A nanobody against the glycine cleavage system H protein

The target was a bacterial glycine cleavage system H protein: MSDKKYSREHEWVETGADGIATIGITVHAQDALGDVVFVDLPEVGRVLAAGEVAGVVESVKAAADVYAPLSGEVTEVNEGLRNDPSLANSDPLGAGWFFRVRPSAPDEFGTLLDEPGYAEFVKSAS

The starting nanobody, numbered sequentially rather than by an antibody scheme, was: QVQLVESGGGLVQAGGSLRLSCTASGYSSRIRSMAWYRQAPGKERELVAAIFEVGKTYYADSVKGRFTISRDNTKNTVSLQMDSLKPEDTAVYYCNARAKLGRQWLADTFWGQGTQVTVSS

The two are predicted to dock like this:
């Protein structure tokens, strides 16, 4: 069973034992985007509100915003992804992570979809 | 709405140069990136070069070192300098812009009508 939570904007969220949330884009998102060639990531130390635009993904055929699924302070960004955006395609759920936040509003986790809920959302949106 | 107008296409001999220009109009838009695509007869449209926010650029392998994209954000103009042209570069070149106008997940995409580039041997 996956411990990841999902937004309707096709981000995944996974919280580590330290309470830090890692955010990336889903397999569905990278498939819909195609070959990713550029990412814009937030600055470390930026305080995000849930639903705020945190970054941008650009591919050979499309572009999308990456939203903050949770409120919090950005603690880390994936410099490896910035230097090799194709990681978003080859390993979206692992090495292709985007940024990490320290959540400031734990009740916001309840707004996110679990894996079955996200699967249903993707199916109904197609 | 964003409207894109291309110019600078034409006929040139192999080894020559052309400079394409594209100006975006439509003042309600927030253009994130601008790009050049091309489509040769019988082939799919392909991304040639793009310029993103903060000035980061992308080039297709087939044009690296020969083509240079640049953008004047004050005029919403993107240019493509094409040097050392080859017959294989013959195509209709399309200006492209991506802008976030609404809350749709994918950004809105805008295309020019295209400008023909023909490279003769």
């Amino acid at each position: 069973m996956s411990d990841k939570k999902y937004s309707r904007e096709h981000e995944w969220v996974e919280t580590g034992a330290d309470g830090i949330a890692t955010i990336g884009i889903t397999v569905h998102a990278q498939d819909a985007l195609g070959d990713v060639v550029f990412v814009d990531l937030p600055e470390v130390g930026r305080v995000l509100a849930a639903g705020e635009v945190a970054g941008v993904v650009e591919s050979v055929k499309a572009a999308a915003d990456v939203y903050a699924p949770l409120s919090g302070e950005v603690t880390e960004v994936n410099e490896g992804l910035r230097n090799d955006p194709s990681l978003a395609n080859s390993d979206p759920l692992g090495a292709g992570w985007f940024f990490r936040v320290r959540p400031s509003a734990p009740d916001e986790f309840g707004t996110l979809l679990d894996e079955p809920g996200y699967a249903e959302f993707v199916k109904s949106a197609s | 709405q964003v409207q894109l107008v291309e110019s600078g296409g034409g006929l040139v001999q192999a080894g020559g140069s052309l400079r394409l220009s594209c100006t975006a109009s439509g003042y309600s838009s927030r253009i994130r990136s601008m790009a050049w695509y091309r489509q040769a007869p019988g082939k799919e449209r392909e991304l040639v070069a793009a310029i993103f926010e903060v000035g980061k650029t992308y080039y297709a392998d087939s044009v690296k070192g020969r083509f240079t994209i640049s953008r004047d954000n004050t005029k919403n103009t993107v240019s493509l300098q094409m040097d050392s042209l080859k017959p294989e570069d013959t195509a209709v070149y399309y200006c492209n812009a991506r802008a976030k106008l609404g809350r749709q997940w994918l950004a809105d995409t805008f295309w020019g009508q295209g400008t023909q580039v023909t490279v003769s041997s």

Every structure and binding outcome described here was computed, not measured.

When G55->D/W105->F/T109->Q was applied to the starting binder, predicted binding went up. In CDR3, F105 gave up the tryptophan's contacts with target E9, including a backbone hydrogen bond, but still lay against target H10, A29, A32, L33 and A64. The longer Q109 reached the backbone of target K61 with a new hydrogen bond, while CDR2 position 55 stayed out of steady contact. No single edit could be credited, and all three were carried forward in the current lead.

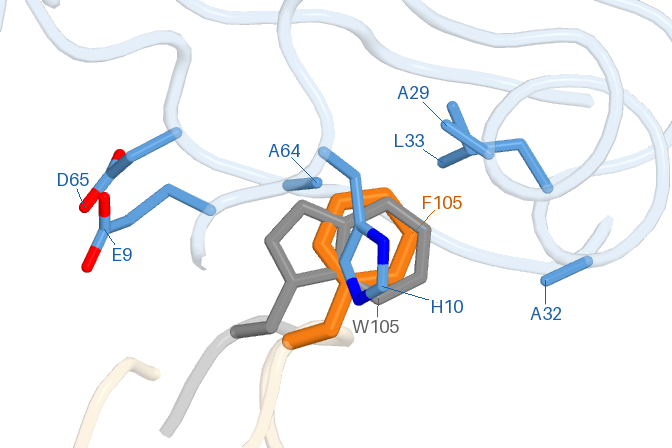
The W105->F edit, with the old side chain in gray, the new one in orange, and target residues including E9, H10, L33 and A64 in blue. Only one of the repeated predictions is pictured each time, with dashes for its possible hydrogen bonds; the discussion ignores those that don't recur across predictions.

The next change was F52->L/F105->T/L106->M, and the predicted hold on the target was far looser. In the current lead, binder F52 covered target V37, F38 and E58, while F105 and L106 shared target L33. The variant could not be placed reliably. Losing aromatic surface at separate patches was a plausible cause.

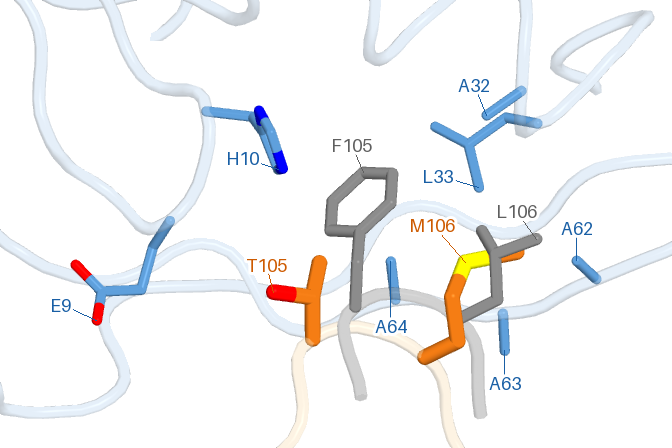
The F105->T/L106->M edits beside target H10, L33, A62 and A64.

The E53->I variant seemed, by prediction, to bind about as strongly as the current lead. Binder E53 had touched target V56 while sitting near the like charge of target E58; the isoleucine instead met target F38 and D40. Removing the apparent repulsion was evidently not enough to help, and the edit was set aside.

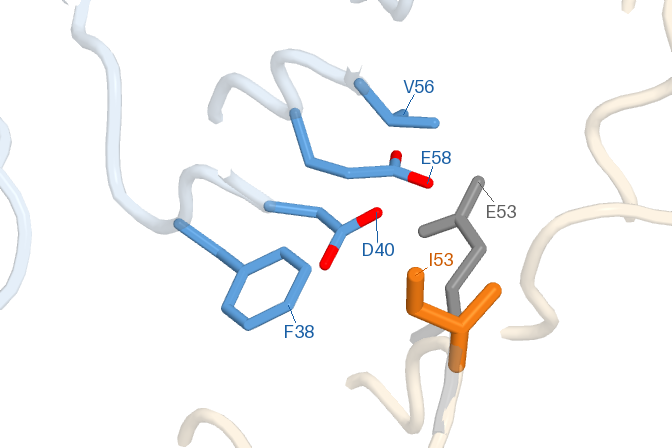
The E53->I edit among target F38, D40, V56 and E58.

When introduced into the current lead, S33->G/E53->G impaired predicted binding. In CDR1, the serine's hydrogen bond to target E58 gave way to one from the glycine backbone, and G53 made no lasting contact. Binder R98 also shifted its packing from target A62 to A63. The glycines may have cost surface and loosened the loops.

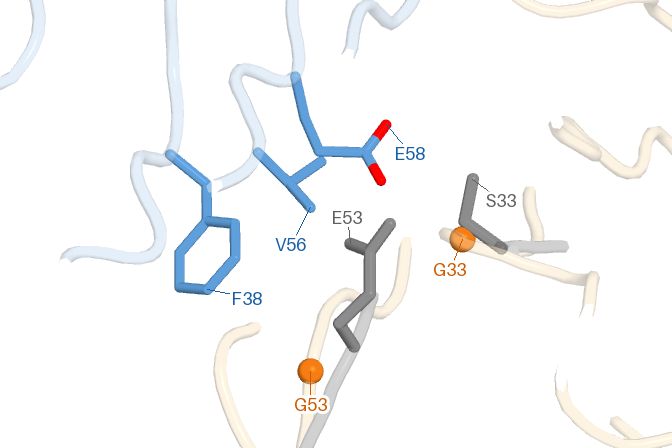
The S33->G/E53->G edits near target F38, V56 and E58.

In predicted binding, the F52->R/R98->Q/Q109->Y variant was severely impaired. Binder R98 had formed a salt bridge with target E58 and hydrogen bonds to the backbone of target S59, V60 and A62, a network that neutral glutamine would be unlikely to reproduce. The ring at binder 52 and the partner of target K61 were replaced as well, and no dependable structure emerged to separate these effects.

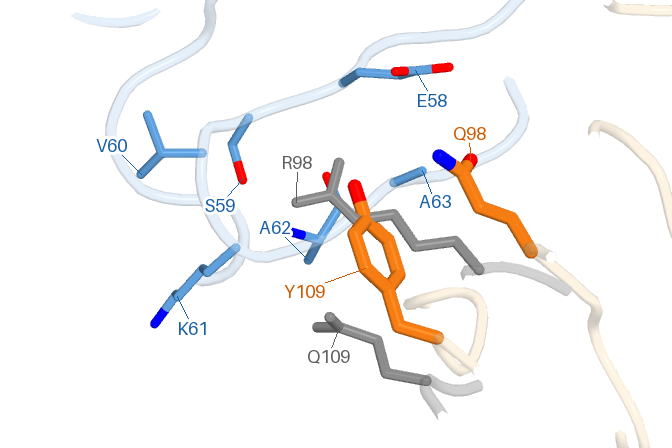
The R98->Q/Q109->Y edits along target residues E58 to A63.

Variant S33->I/E53->R behaved in the model as a badly compromised binder. Its position on the target was uncertain. Arginine might have been expected to suit the acidic target D40 and E58, but isoleucine removed the binder hydroxyl that had bonded to E58. That loss, or crowding by either larger side chain, could have explained the result.

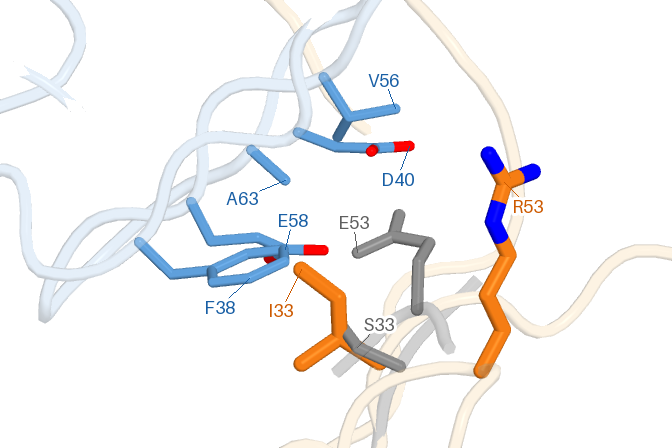
The S33->I/E53->R variant laid onto the current lead's pose, near target F38, D40, V56 and E58.

When Y58->I was applied to the binder, predicted binding fell sharply. The isoleucine still touched target V37, as the tyrosine had, but binder framework residue L47 lost contact with target V60. Hydrophobicity alone thus appeared insufficient here, and the broad tyrosine side chain may have helped seat the neighboring framework against the target loop.

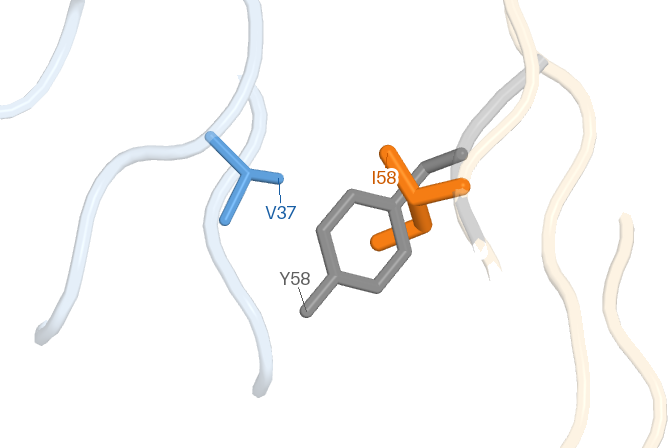
The Y58->I edit next to target V37.

With the change R32->P/R98->L/K100->R, the computed hold became much looser. The current lead had salt bridges from R32 and K100 to target D65, and from R98 to target E58. Of the replacements only R100 kept a positive charge, and proline could also have distorted CDR1. Poorer charge pairing was a likely factor, although no trustworthy arrangement of the complex was found.

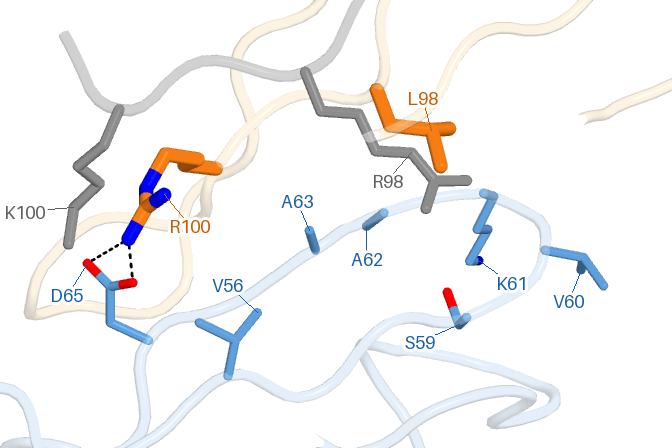
The R98->L/K100->R edits near target S59, V60, A62 and D65.

It appeared from the prediction that the F105->W/L106->W variant bound far less strongly than the current lead. Binder W105 regained its hydrogen bond to the backbone of target E9 but lost target A32. Binder L106 had nestled against target L33 and A62, whereas W106 only grazed A62 and A63. Adjacent indole rings may have been too bulky to settle onto this surface.

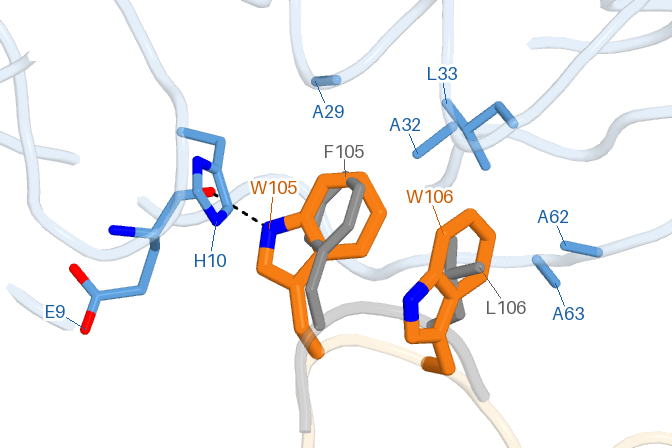
The F105->W/L106->W edits beside target E9, H10, L33 and A62.

Introduced together, E53->I/V54->G improved predicted binding, and this variant became the current lead. Binder I53 rested on target V56 without placing a negative charge near target E58, while G54 gave up the valine's faint contact with target F38. Since E53->I alone had been neutral, the glycine seemed to make the difference, at least alongside I53. The contacts did not explain why; an easier CDR2 turn was one possibility.

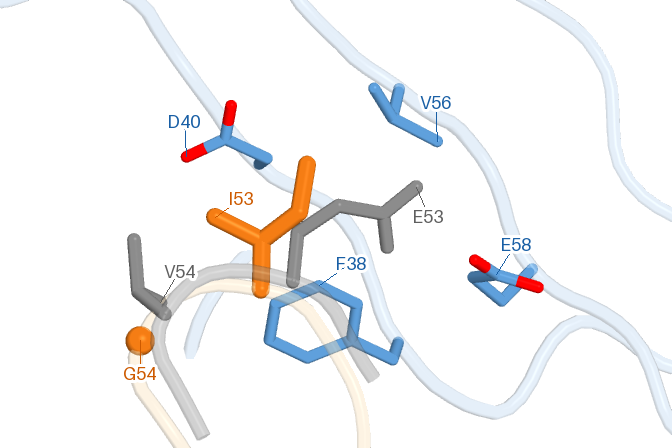
The E53->I/V54->G edits near target F38, D40, V56 and E58.

As for computed binding, the F52->Y/Y58->D/Q109->W variant was greatly impaired. Neither Y52 nor D58 of the binder retained contact with target V37, and W109 merely brushed target V60, K61 and A62 where glutamine had made a hydrogen bond. Binder Y37, L47 and R98 also lost their contacts with target V60, suggesting that the edits together had unsettled the grip on that loop.

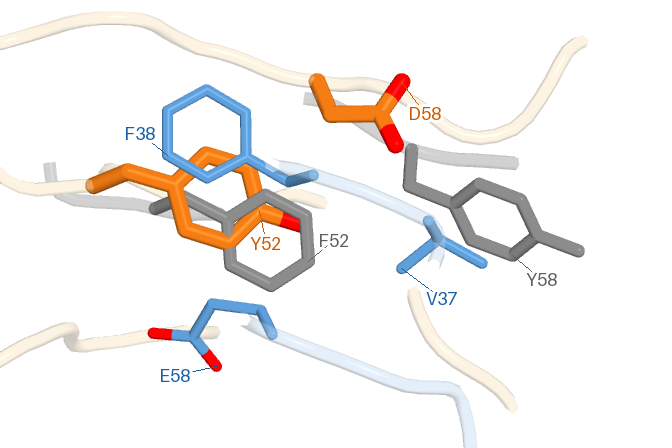
The F52->Y/Y58->D edits beside target V37, F38 and E58.

Variant Y58->F/R98->N was predicted to behave as a compromised binder. Binder F58 preserved the contact with target V37. The short, neutral N98 only leaned on target A63, without the arginine's salt bridge to target E58 or its backbone hydrogen bonds. That loss was the likelier cause, though removal of the tyrosine hydroxyl was not tested alone.

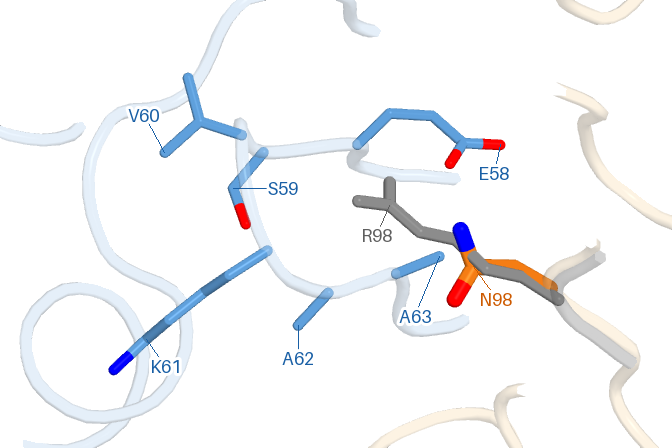
The R98->N edit along target residues E58 to A63.

With R98->H/F105->L applied, expected binding dropped steeply. Binder H98 bonded to the backbone of target K61 and touched target A62 and A63, but made no salt bridge. Binder L105 reached only H10 and A29 of the target patch that phenylalanine had covered, and binder Y58 left target V37. New contacts elsewhere, including a salt bridge from binder R103 to target E9, apparently did not compensate.

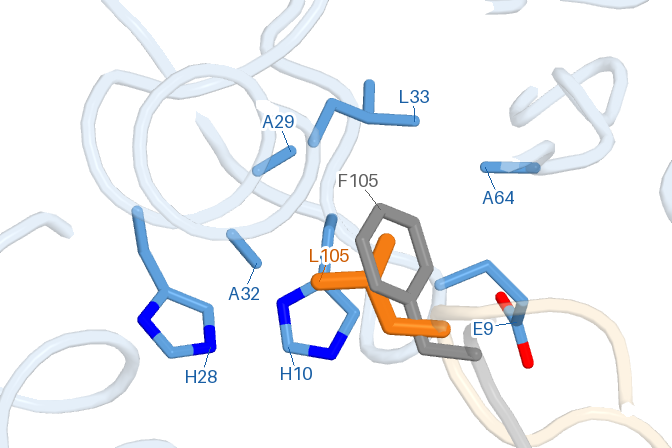
The F105->L edit among target H10, A29, A32, L33 and A64.

The change L106->Y left the predicted hold looser. The tyrosine kept the leucine's contacts with target L33 and A62, but its binder neighbor F105 came away from target A32 and L33. The larger side chain seemed to displace the adjacent ring, consistent with the crowding suspected for the double tryptophan variant.

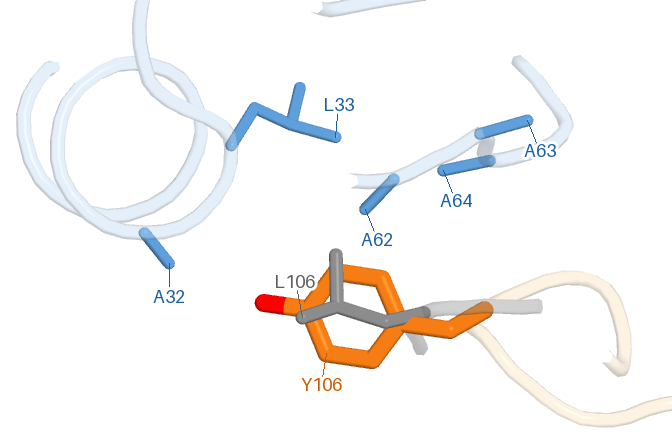
The L106->Y edit near target A32, L33 and A62.

The S33->F/F52->N/K56->H variant seemed in the model to bind much less strongly than the current lead. Binder F33 lay against target F38 and E58 but could not supply the serine's hydrogen bond. Binder N52 scarcely reached target F38, while H56 kept the lysine's contact with it. Binder A50 and Y58 also met F38, and I53 left target V56. Gathering around F38 apparently could not replace the original fit.

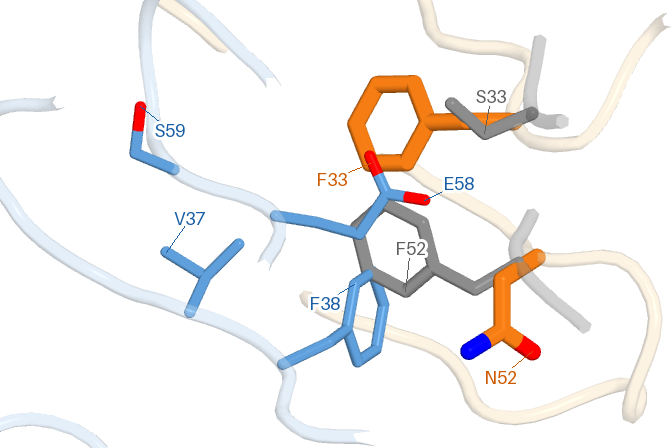
The S33->F/F52->N edits beside target V37, F38, E58 and S59.

When introduced into the binder, A107->Y improved predicted binding and gave a new current lead. The tyrosine kept the alanine's backbone-to-backbone hydrogen bond with target A63, extended its packing along the strand to target A64 and D65, and hydrogen-bonded to D65. Binder I53 moved from target V56 to F38, and binder K100 lost a hydrogen bond to target Y67. A flat ring with a polar tip seemed well suited to small alanines followed by an aspartate.

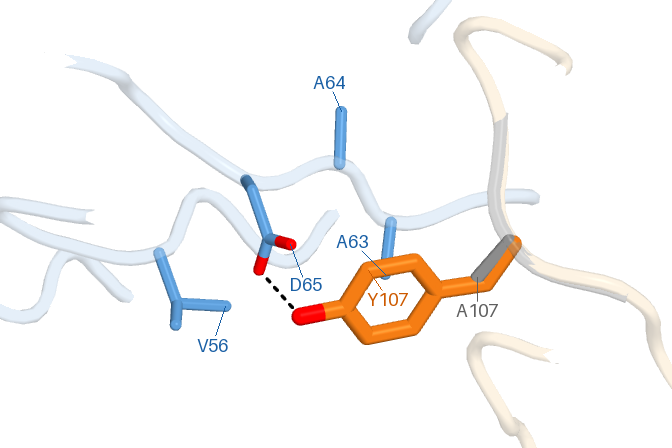
The A107->Y edit alongside target V56, A63, A64 and D65.

In modelled binding, the F52->L/Y58->P/Y107->T variant was heavily impaired. Binder L52 and P58 both met target F38 but no longer V37, and T107 stayed bonded to target A63 without reaching A64 or D65. Binder L47 and I53 lost their packing too. All three edits removed aromatic rings, so the loss could not be assigned to any one.

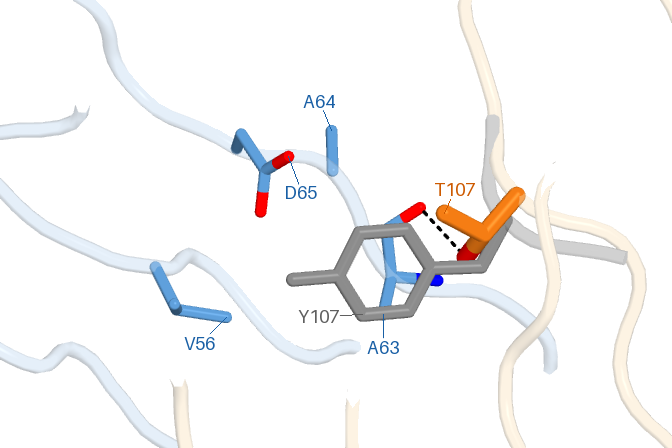
The Y107->T edit near target V56, A63, A64 and D65.

Variant Y58->F/L106->I/Y107->N behaved in the prediction as a severely compromised binder. Binder F58 still touched target V37, and I106 added target A32 to the leucine's contacts. Binder N107 kept hydrogen bonds to target A63 and D65 but no longer covered A64 and D65. This hinted that the ring mattered, though such modest contact changes did not fully explain so large a drop.

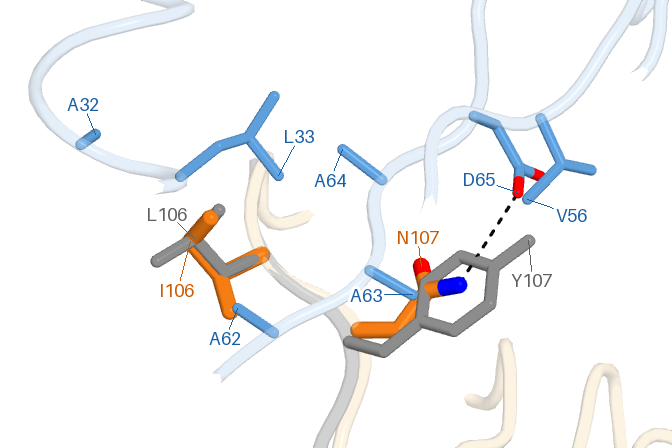
The L106->I/Y107->N edits among target A32, L33, A63, A64 and D65.

The best design carried E53->I/V54->G/G55->D/W105->F/A107->Y/T109->Q. It had a confidently modelled interface and was predicted to bind far better than the starting nanobody. Its sequence was: QVQLVESGGGLVQAGGSLRLSCTASGYSSRIRSMAWYRQAPGKERELVAAIFIGDKTYYADSVKGRFTISRDNTKNTVSLQMDSLKPEDTAVYYCNARAKLGRQFLYDQFWGQGTQVTVSS

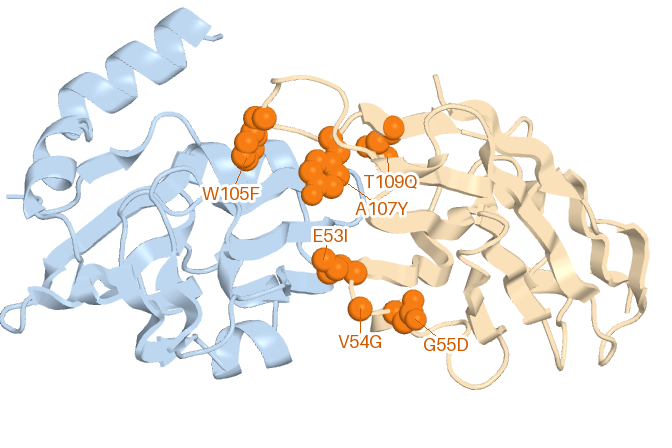
The whole final complex, with the target in pale blue, the binder in pale orange, and side chains that differ from the start as orange spheres.

The predictions favored a binder that met the target's acidic residues and exposed backbone with charged or polar groups. Binder R98 paired with target E58 and the adjoining loop, the small S33 also bonded to E58, and R32 paired with target D65. Binder Y37 and Q109 bonded to the backbone of target V60 and K61, with L47 against V60.

Around these contacts, the predictions favored aromatic rings on the binder: F52 and Y58 over the target's V37 and F38 strand, F105 on the patch around target L33, and Y107 along target A63 to D65. They also preferred leucine at binder 106, and isoleucine at 53 when paired with glycine at 54. They disfavored bulky rings at binder 106 and isoleucine at 58. Variants that replaced binder S33, F52 or R98, or removed the ring at 105 or 107, were all predicted to bind worse, so those edits appeared best avoided, although each was tried only in combination with others.